# A nanobody against an Aha1-like domain, side chain by side chain

Our target is an Activator of Hsp90 ATPase homologue 1/2-like C-terminal domain-containing protein from Bacteroidota.

Here is its sequence: MMKRETVFSKDLPNKRLTVVREFDAPLELVWKAWTRSDMLDQWWAPKPWRAETKTMDFREGGFWLYCMKGPNGDHAWCRVDFKTIAPYQRITTGVSFCDEEGNKNPDMPTMDWRKEFSQSGDVTTVRVEISFPREADMETIIQMGFQEGFTAGLGNLDEYLQQYDQAGAVRAK

And here is the starting binder, a nanobody of 115 residues: QLQLVESGGGLVQAGGSMRLSCAASRNVRIYFMGWHRQAPGKQRELVAKIQGDETDYADSVKGRFTISRDNTKNTVYLQMNSLKVEDTAVYYCAASTFILPSAYWGQGTQVTVSS

Computed backbone of the complex, before any changes:
Amino acid sequence: MMKRETVFSKDLPNKRLTVVREFDAPLELVWKAWTRSDMLDQWWAPKPWRAETKTMDFREGGFWLYCMKGPNGDHAWCRVDFKTIAPYQRITTGVSFCDEEGNKNPDMPTMDWRKEFSQSGDVTTVRVEISFPREADMETIIQMGFQEGFTAGLGNLDEYLQQYDQAGAVRAK
Amino acid sequence: QLQLVESGGGLVQAGGSMRLSCAASRNVRIYFMGWHRQAPGKQRELVAKIQGDETDYADSVKGRFTISRDNTKNTVYLQMNSLKVEDTAVYYCAASTFILPSAYWGQGTQVTVSS
């Protein structure tokens, strides 16, 4: 039985969201699930949306370009620029909404994400801190349903990790 | 939570026109907004949708229906022209984003087209 809760904290004056979630999985597997596009495509999007990666260049200065695909042909393109990568510890990124070619949409918010990974015993903790340029950008993301959606996505990750354990290790290539 | 309230439905003769309104409790600009309909004995179907400046329509209504929005009033409209008896249905307003697990729905408004 999975009973891990997502702790979501809003600090509007400082234009910051903090999300903390524990996973009953080893750090190395959780890190992989957050950094490989073939795995991200399986859990990142809240159902009935799905993520479909176009480009994943996982390195400092690289980027992840993907499409969120929804019912009735709805879609949204997202770009994640990798700023710093400390393997199994931390990733910092710039996140923007974009077109299919990765050109930023100036009418949509941008975000700075800091993801921190740690393990204690058999539990891995992921702490996500999201900073916004303006209070209005944070309000827009919240109004879009980010708390509900990201919480649902983290639940998808719980399910993905359970299936991964039950099926045994996926052979790495 | 986003609340959606439809209005403007009623009885209209075939060939006539009608405009539906969907009042939203929050800024409609950030949502994929859509109109769906459910005729008696049929499944609910998408009729029209709008996101940003982009619109799309079901084949059965193209050229007859127009979706639009007024961001200052947080309202989405469905202008229905050249109505046919087969357009008779309960019309629902829906709103979603790419990060919501499910859409928000209004309660619906009945449109009845008489011959």

Picture the site in three parts. A helical region and its adjoining loop run from target T140 to A152, with M144 in the middle. Strands supply the acidic D74 and the nonpolar M68, A76 and F97. Other loops add P46, K47, W49, N72 and M108. Numbering is sequential along each chain, with no antibody scheme applied.

Every structure and binding outcome here comes from computation, and none from experiment. Each step makes one or two substitutions in the best design so far and is compared with it.

## Around target W49 and D74

We begin in the binder's CDR1 with F32V, and predicted affinity is essentially unchanged. The phenylalanine rests against target W49 and D74, whereas valine only grazes D74. The ring seems dispensable in this setting, but removing it brings no gain, so we keep the starting design.

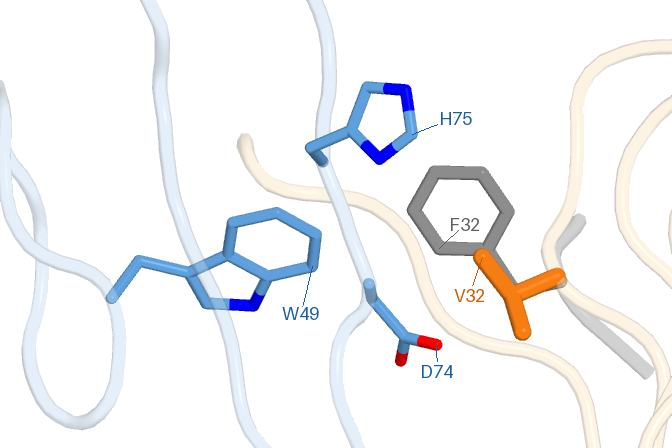
F32V beside target W49, D74 and H75, with the old side chain gray, the new one orange and target residues blue. Each close-up shows one of several predicted models, with close polar atoms joined by dashes; some don't hold up in repeat predictions, and the text doesn't count them.

Next comes K49Y in CDR2, which is predicted to impair binding. The lysine forms a salt bridge with target D74 and a hydrogen bond to the backbone of target N72. Tyrosine has no positive charge to offer, a plausible cause, although the variant cannot be placed reliably enough to read its contacts. Lysine stays.

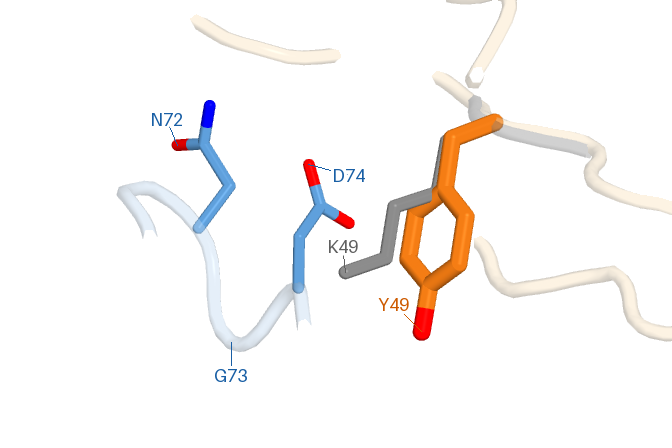
K49Y near target N72, G73 and D74, with the variant laid onto the earlier design's pose.

In CDR3 we have F98P, and predicted affinity rises. Phenylalanine touches target W49, M68, A76, F97 and M144; proline keeps W49, M68 and A76. Lost contacts hardly explain a gain. Proline restricts the backbone, so perhaps it holds the loop in a suitable shape. This becomes the best design so far.

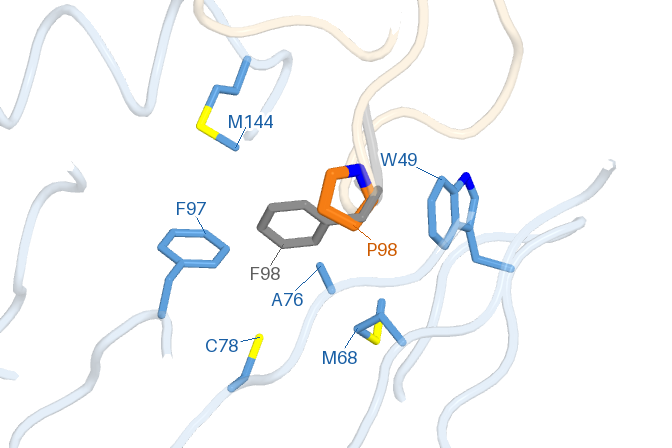
F98P among target W49, M68, A76, F97 and M144.

Nearby in the same loop, S96W is predicted to be tolerated. Serine merely brushes target W49 and D74, while tryptophan lies against D74 and hydrogen-bonds to it. Meanwhile, binder Y31 loses its hydrogen bond to the backbone of target Q143. The gain and loss may cancel, and we keep serine.

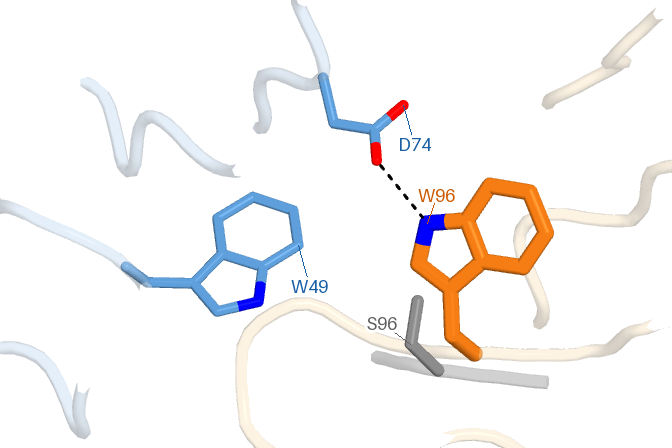
S96W beside target W49 and D74.

## Along the helical region at target M144

Back in CDR1, I30V leaves predicted affinity about level. At this point isoleucine contacts target T140 and M144, and the shorter valine contacts M108 and M144. Some CDR3 contacts also shift. Either nonpolar side chain appears adequate beside these methionines, and the substitution is not carried forward.

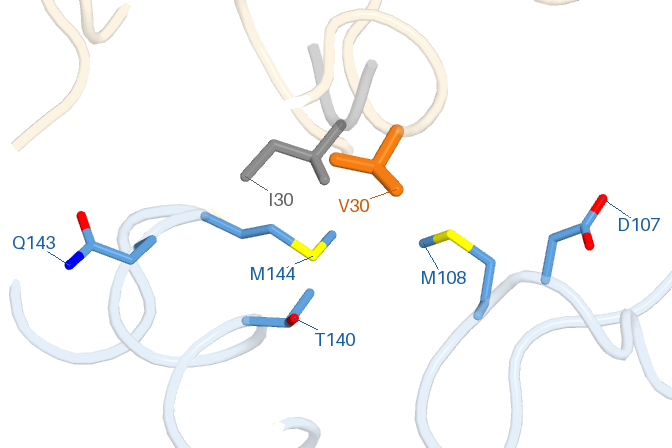
I30V with target M108, T140, Q143 and M144.

Now take a pair in CDR3, T97S and I99G: together they are predicted to be tolerated. Serine preserves threonine's hydrogen bond to the backbone of target M144, but loses the packing there and the backbone hydrogen bond to target W49. Glycine gives up isoleucine's contacts with target M144, G145 and F146, along with a backbone hydrogen bond to G149. The contacts do not tell us why so much loss costs so little. Neither substitution is kept.

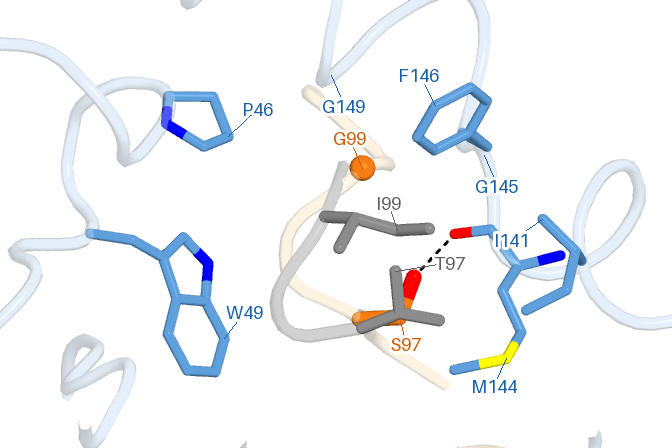
T97S and I99G near target W49, M144, G145, F146 and G149.

With another CDR3 pair, T97A and L100F, predicted affinity falls. Alanine lacks the hydroxyl that lets threonine bond to the target M144 backbone, and phenylalanine puts a ring where leucine only skims target W49, M144, G145 and E148. Either could matter, but the model gives no dependable arrangement for this complex, and we cannot separate the two. Both are dropped.

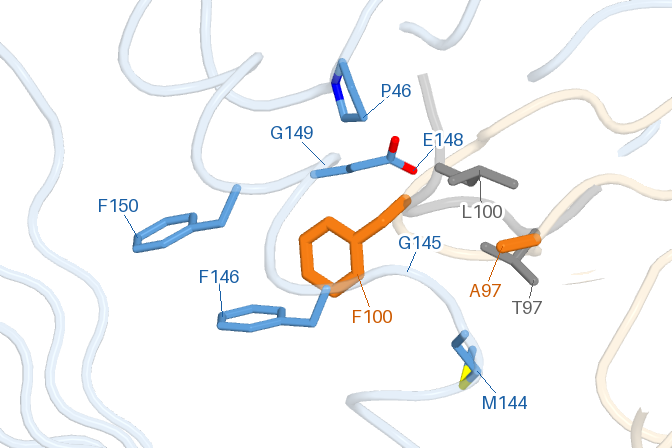
T97A and L100F near target M144, G145 and E148, with the variant superimposed on the earlier design's pose.

L100Y alone makes no appreciable difference to predicted affinity. Tyrosine settles against target G145 and E148, closer than leucine does, while binder I99 loses its contact with G145. So a ring can fit here, which casts some suspicion on T97A in the previous step without proving it responsible. Leucine remains.

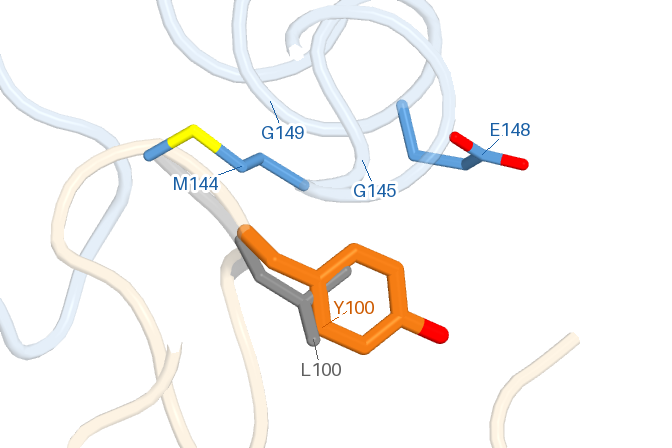
L100Y beside target M144, G145, E148 and G149.

## Where CDR1 and CDR2 meet the target

This step combines R29K in CDR1 with K49E in CDR2, and the result is inferior by the score. The new lysine at 29 rests on target D107, which arginine scarcely reaches. At binder position 49, the salt bridge and hydrogen bond disappear, and a negative glutamate sits close to the negative target D74. Repulsion is the natural suspect, though the substitutions come together and CDR3 contacts shift too. We keep neither.

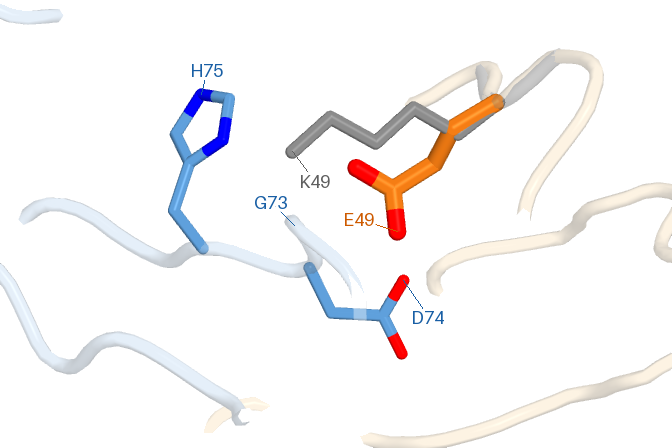
K49E near target G73, D74 and H75, with the old binder laid onto the new pose.

Returning to binder position 30, I30S is predicted to be damaging. Serine touches target M108 and M144 in place of T140 and M144. Elsewhere, binder framework residue L46 loses target N72, and binder P98 and P101 lose target M68 and E148, respectively. Valine reaches the same methionines without penalty, so serine may be too small and polar to cover them well. It is set aside.

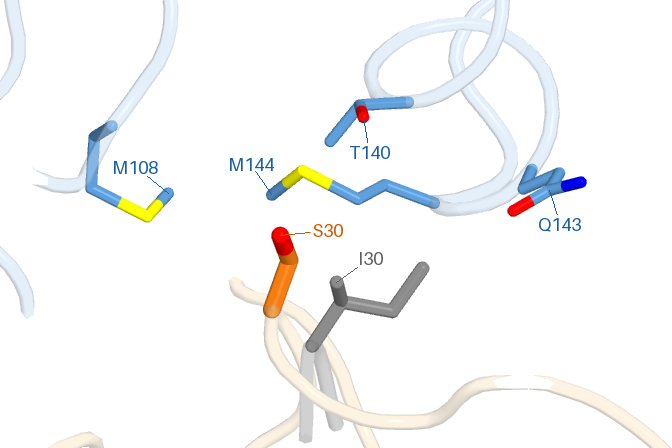
I30S with target M108, T140, Q143 and M144.

At the same position, I30H is predicted to improve binding. Histidine retains target T140 and M144 and adds M108. Binder R26 also gains a hydrogen bond to the backbone of target Q143, although binder I99 loses target G145. Histidine is polar too, so the likely lesson is coverage: its flat ring spans a patch that isoleucine, valine and serine each cover only in part. H30 joins P98 in the best design so far.

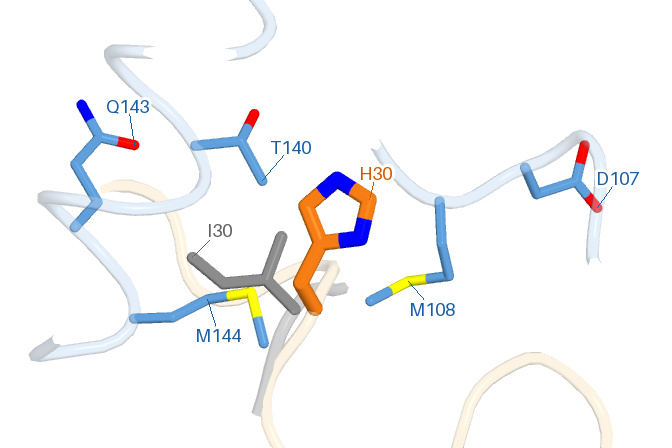
I30H with target M108, T140, Q143 and M144.

## Back to the target D74 patch

With F32A in CDR1, predicted affinity falls sharply. Phenylalanine now lies against target W49, D74 and H75, whereas alanine makes no lasting contact. The backbone hydrogen bond from binder T97 to target W49 goes as well. Recall that valine is tolerated here, albeit in the starting design. The position may need some bulk to support its surroundings, without strictly needing a ring. We keep F32.

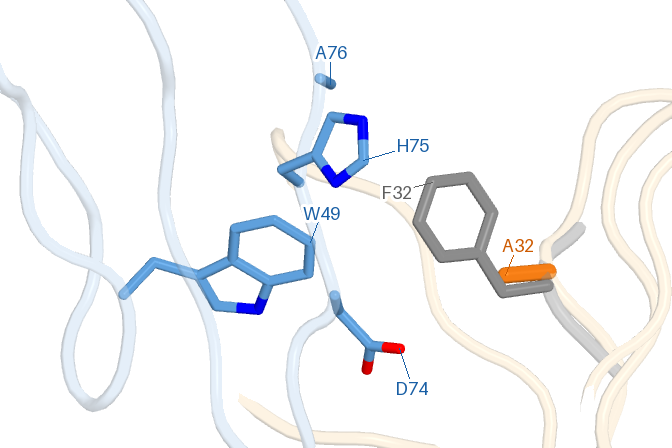
F32A beside target W49, D74, H75 and A76.

Now consider F32Y with S96Y in CDR3: predicted affinity is much lower. Both original residues face target W49 and D74, phenylalanine closely and serine only lightly. Two tyrosines might crowd that shared space, but this is conjecture, since the variant's placement is uncertain and neither substitution is tested alone. The best design so far stands.

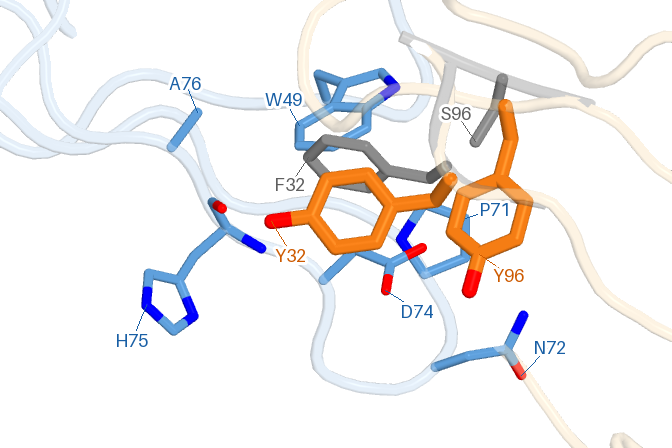
F32Y and S96Y near target W49, N72, D74 and H75, with the variant overlaid on the earlier design's pose.

In CDR2, K49S is predicted to impair binding severely. The short serine makes no stable contact, leaving target D74 and N72 without their lysine partner, and binder T97 again loses its backbone hydrogen bond to target W49. Every variant lacking this lysine fares worse, suggesting that its combination of reach and positive charge matters. K49 stays.

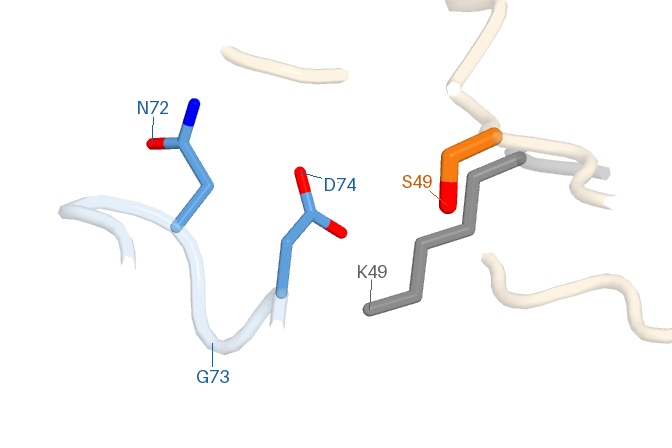
K49S near target N72, G73 and D74.

## The loops facing target I141 to G149

In CDR3 we pair I99L with S102G, and predicted affinity rises substantially. Leucine keeps isoleucine's contacts with target M144 and F146 and extends to F97 and I141. It also makes the backbone hydrogen bond to target G149 that isoleucine shows in some earlier designs. Where serine 102 has no consistent contact, glycine forms a backbone-to-backbone hydrogen bond with target K47. Between them, binder L100 and P101 pick up target G145 and P46, respectively.

Leucine's branching may suit the nonpolar pocket, and glycine's flexibility may let the backbone turn toward its partner, but the credit belongs to the pair. Both are carried forward.

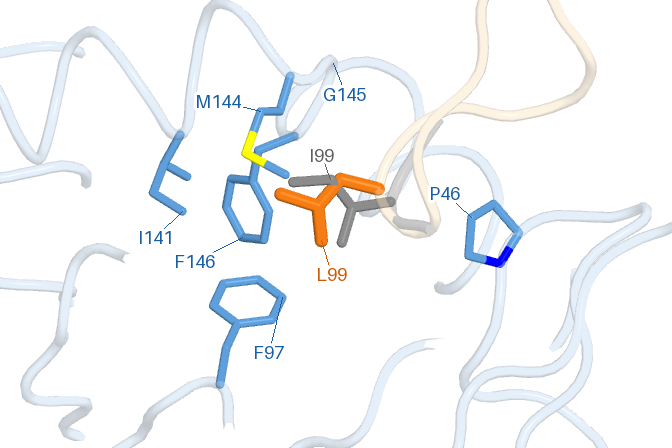
I99L among target F97, I141, M144 and F146.

Over in CDR1, R26S is about equal by the score. Arginine leans on target Q143 and hydrogen-bonds to its backbone. Serine also bonds to Q143, and the backbone of binder N27 adds a hydrogen bond to the same residue. One polar arrangement seems to stand in for another, and arginine is retained.

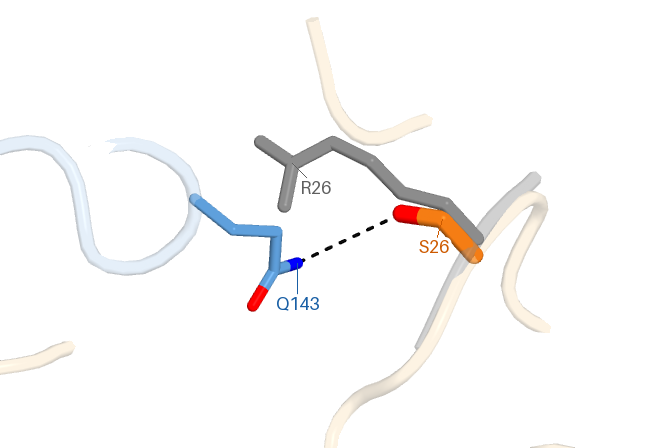
R26S beside target Q143.

## The whole interface

The best design overall carries I30H, F98P, I99L and S102G, and its predicted affinity is far higher than that of the start. Its interface is modelled with confidence, though real binding remains untested.

Here is its sequence: QLQLVESGGGLVQAGGSMRLSCAASRNVRHYFMGWHRQAPGKQRELVAKIQGDETDYADSVKGRFTISRDNTKNTVYLQMNSLKVEDTAVYYCAASTPLLPGAYWGQGTQVTVSS

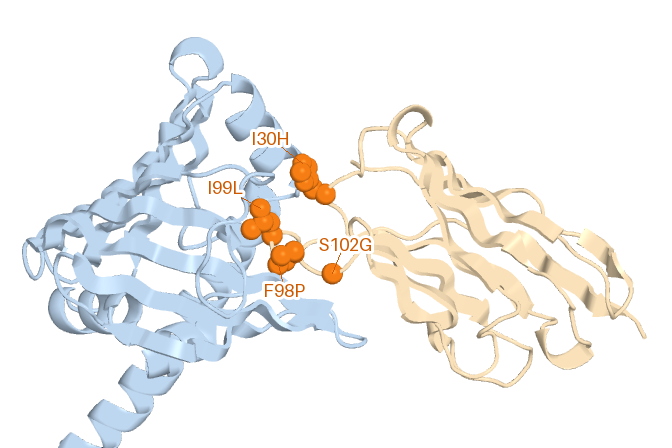
The final complex, with the target pale blue, the binder pale orange and side chains that differ from the start as orange spheres.

So what does this target want? Around target D74, N72 and W49, the predictions favor a long, positive lysine at binder position 49 and a nonpolar residue with some bulk, such as phenylalanine, at 32. Across target M108, T140 and M144, they favor histidine at binder position 30, while binder Y31 and a hydrogen-bonding residue at 26 engage target Q143.

In CDR3, they favor proline at 98, against target W49 and M68, and leucine at 99 together with glycine at 102. A small hydroxyl-bearing residue at binder position 97 looks worth keeping for its bond to the target M144 backbone. Binder positions 96 and 100 each accept a larger ring, without predicted benefit.

The predictions argue against replacing binder K49, whether with an acidic, aromatic or small residue, and against alanine at 32 or serine at 30. They also disfavor tyrosines at both 32 and 96, and alanine at 97 combined with phenylalanine at 100.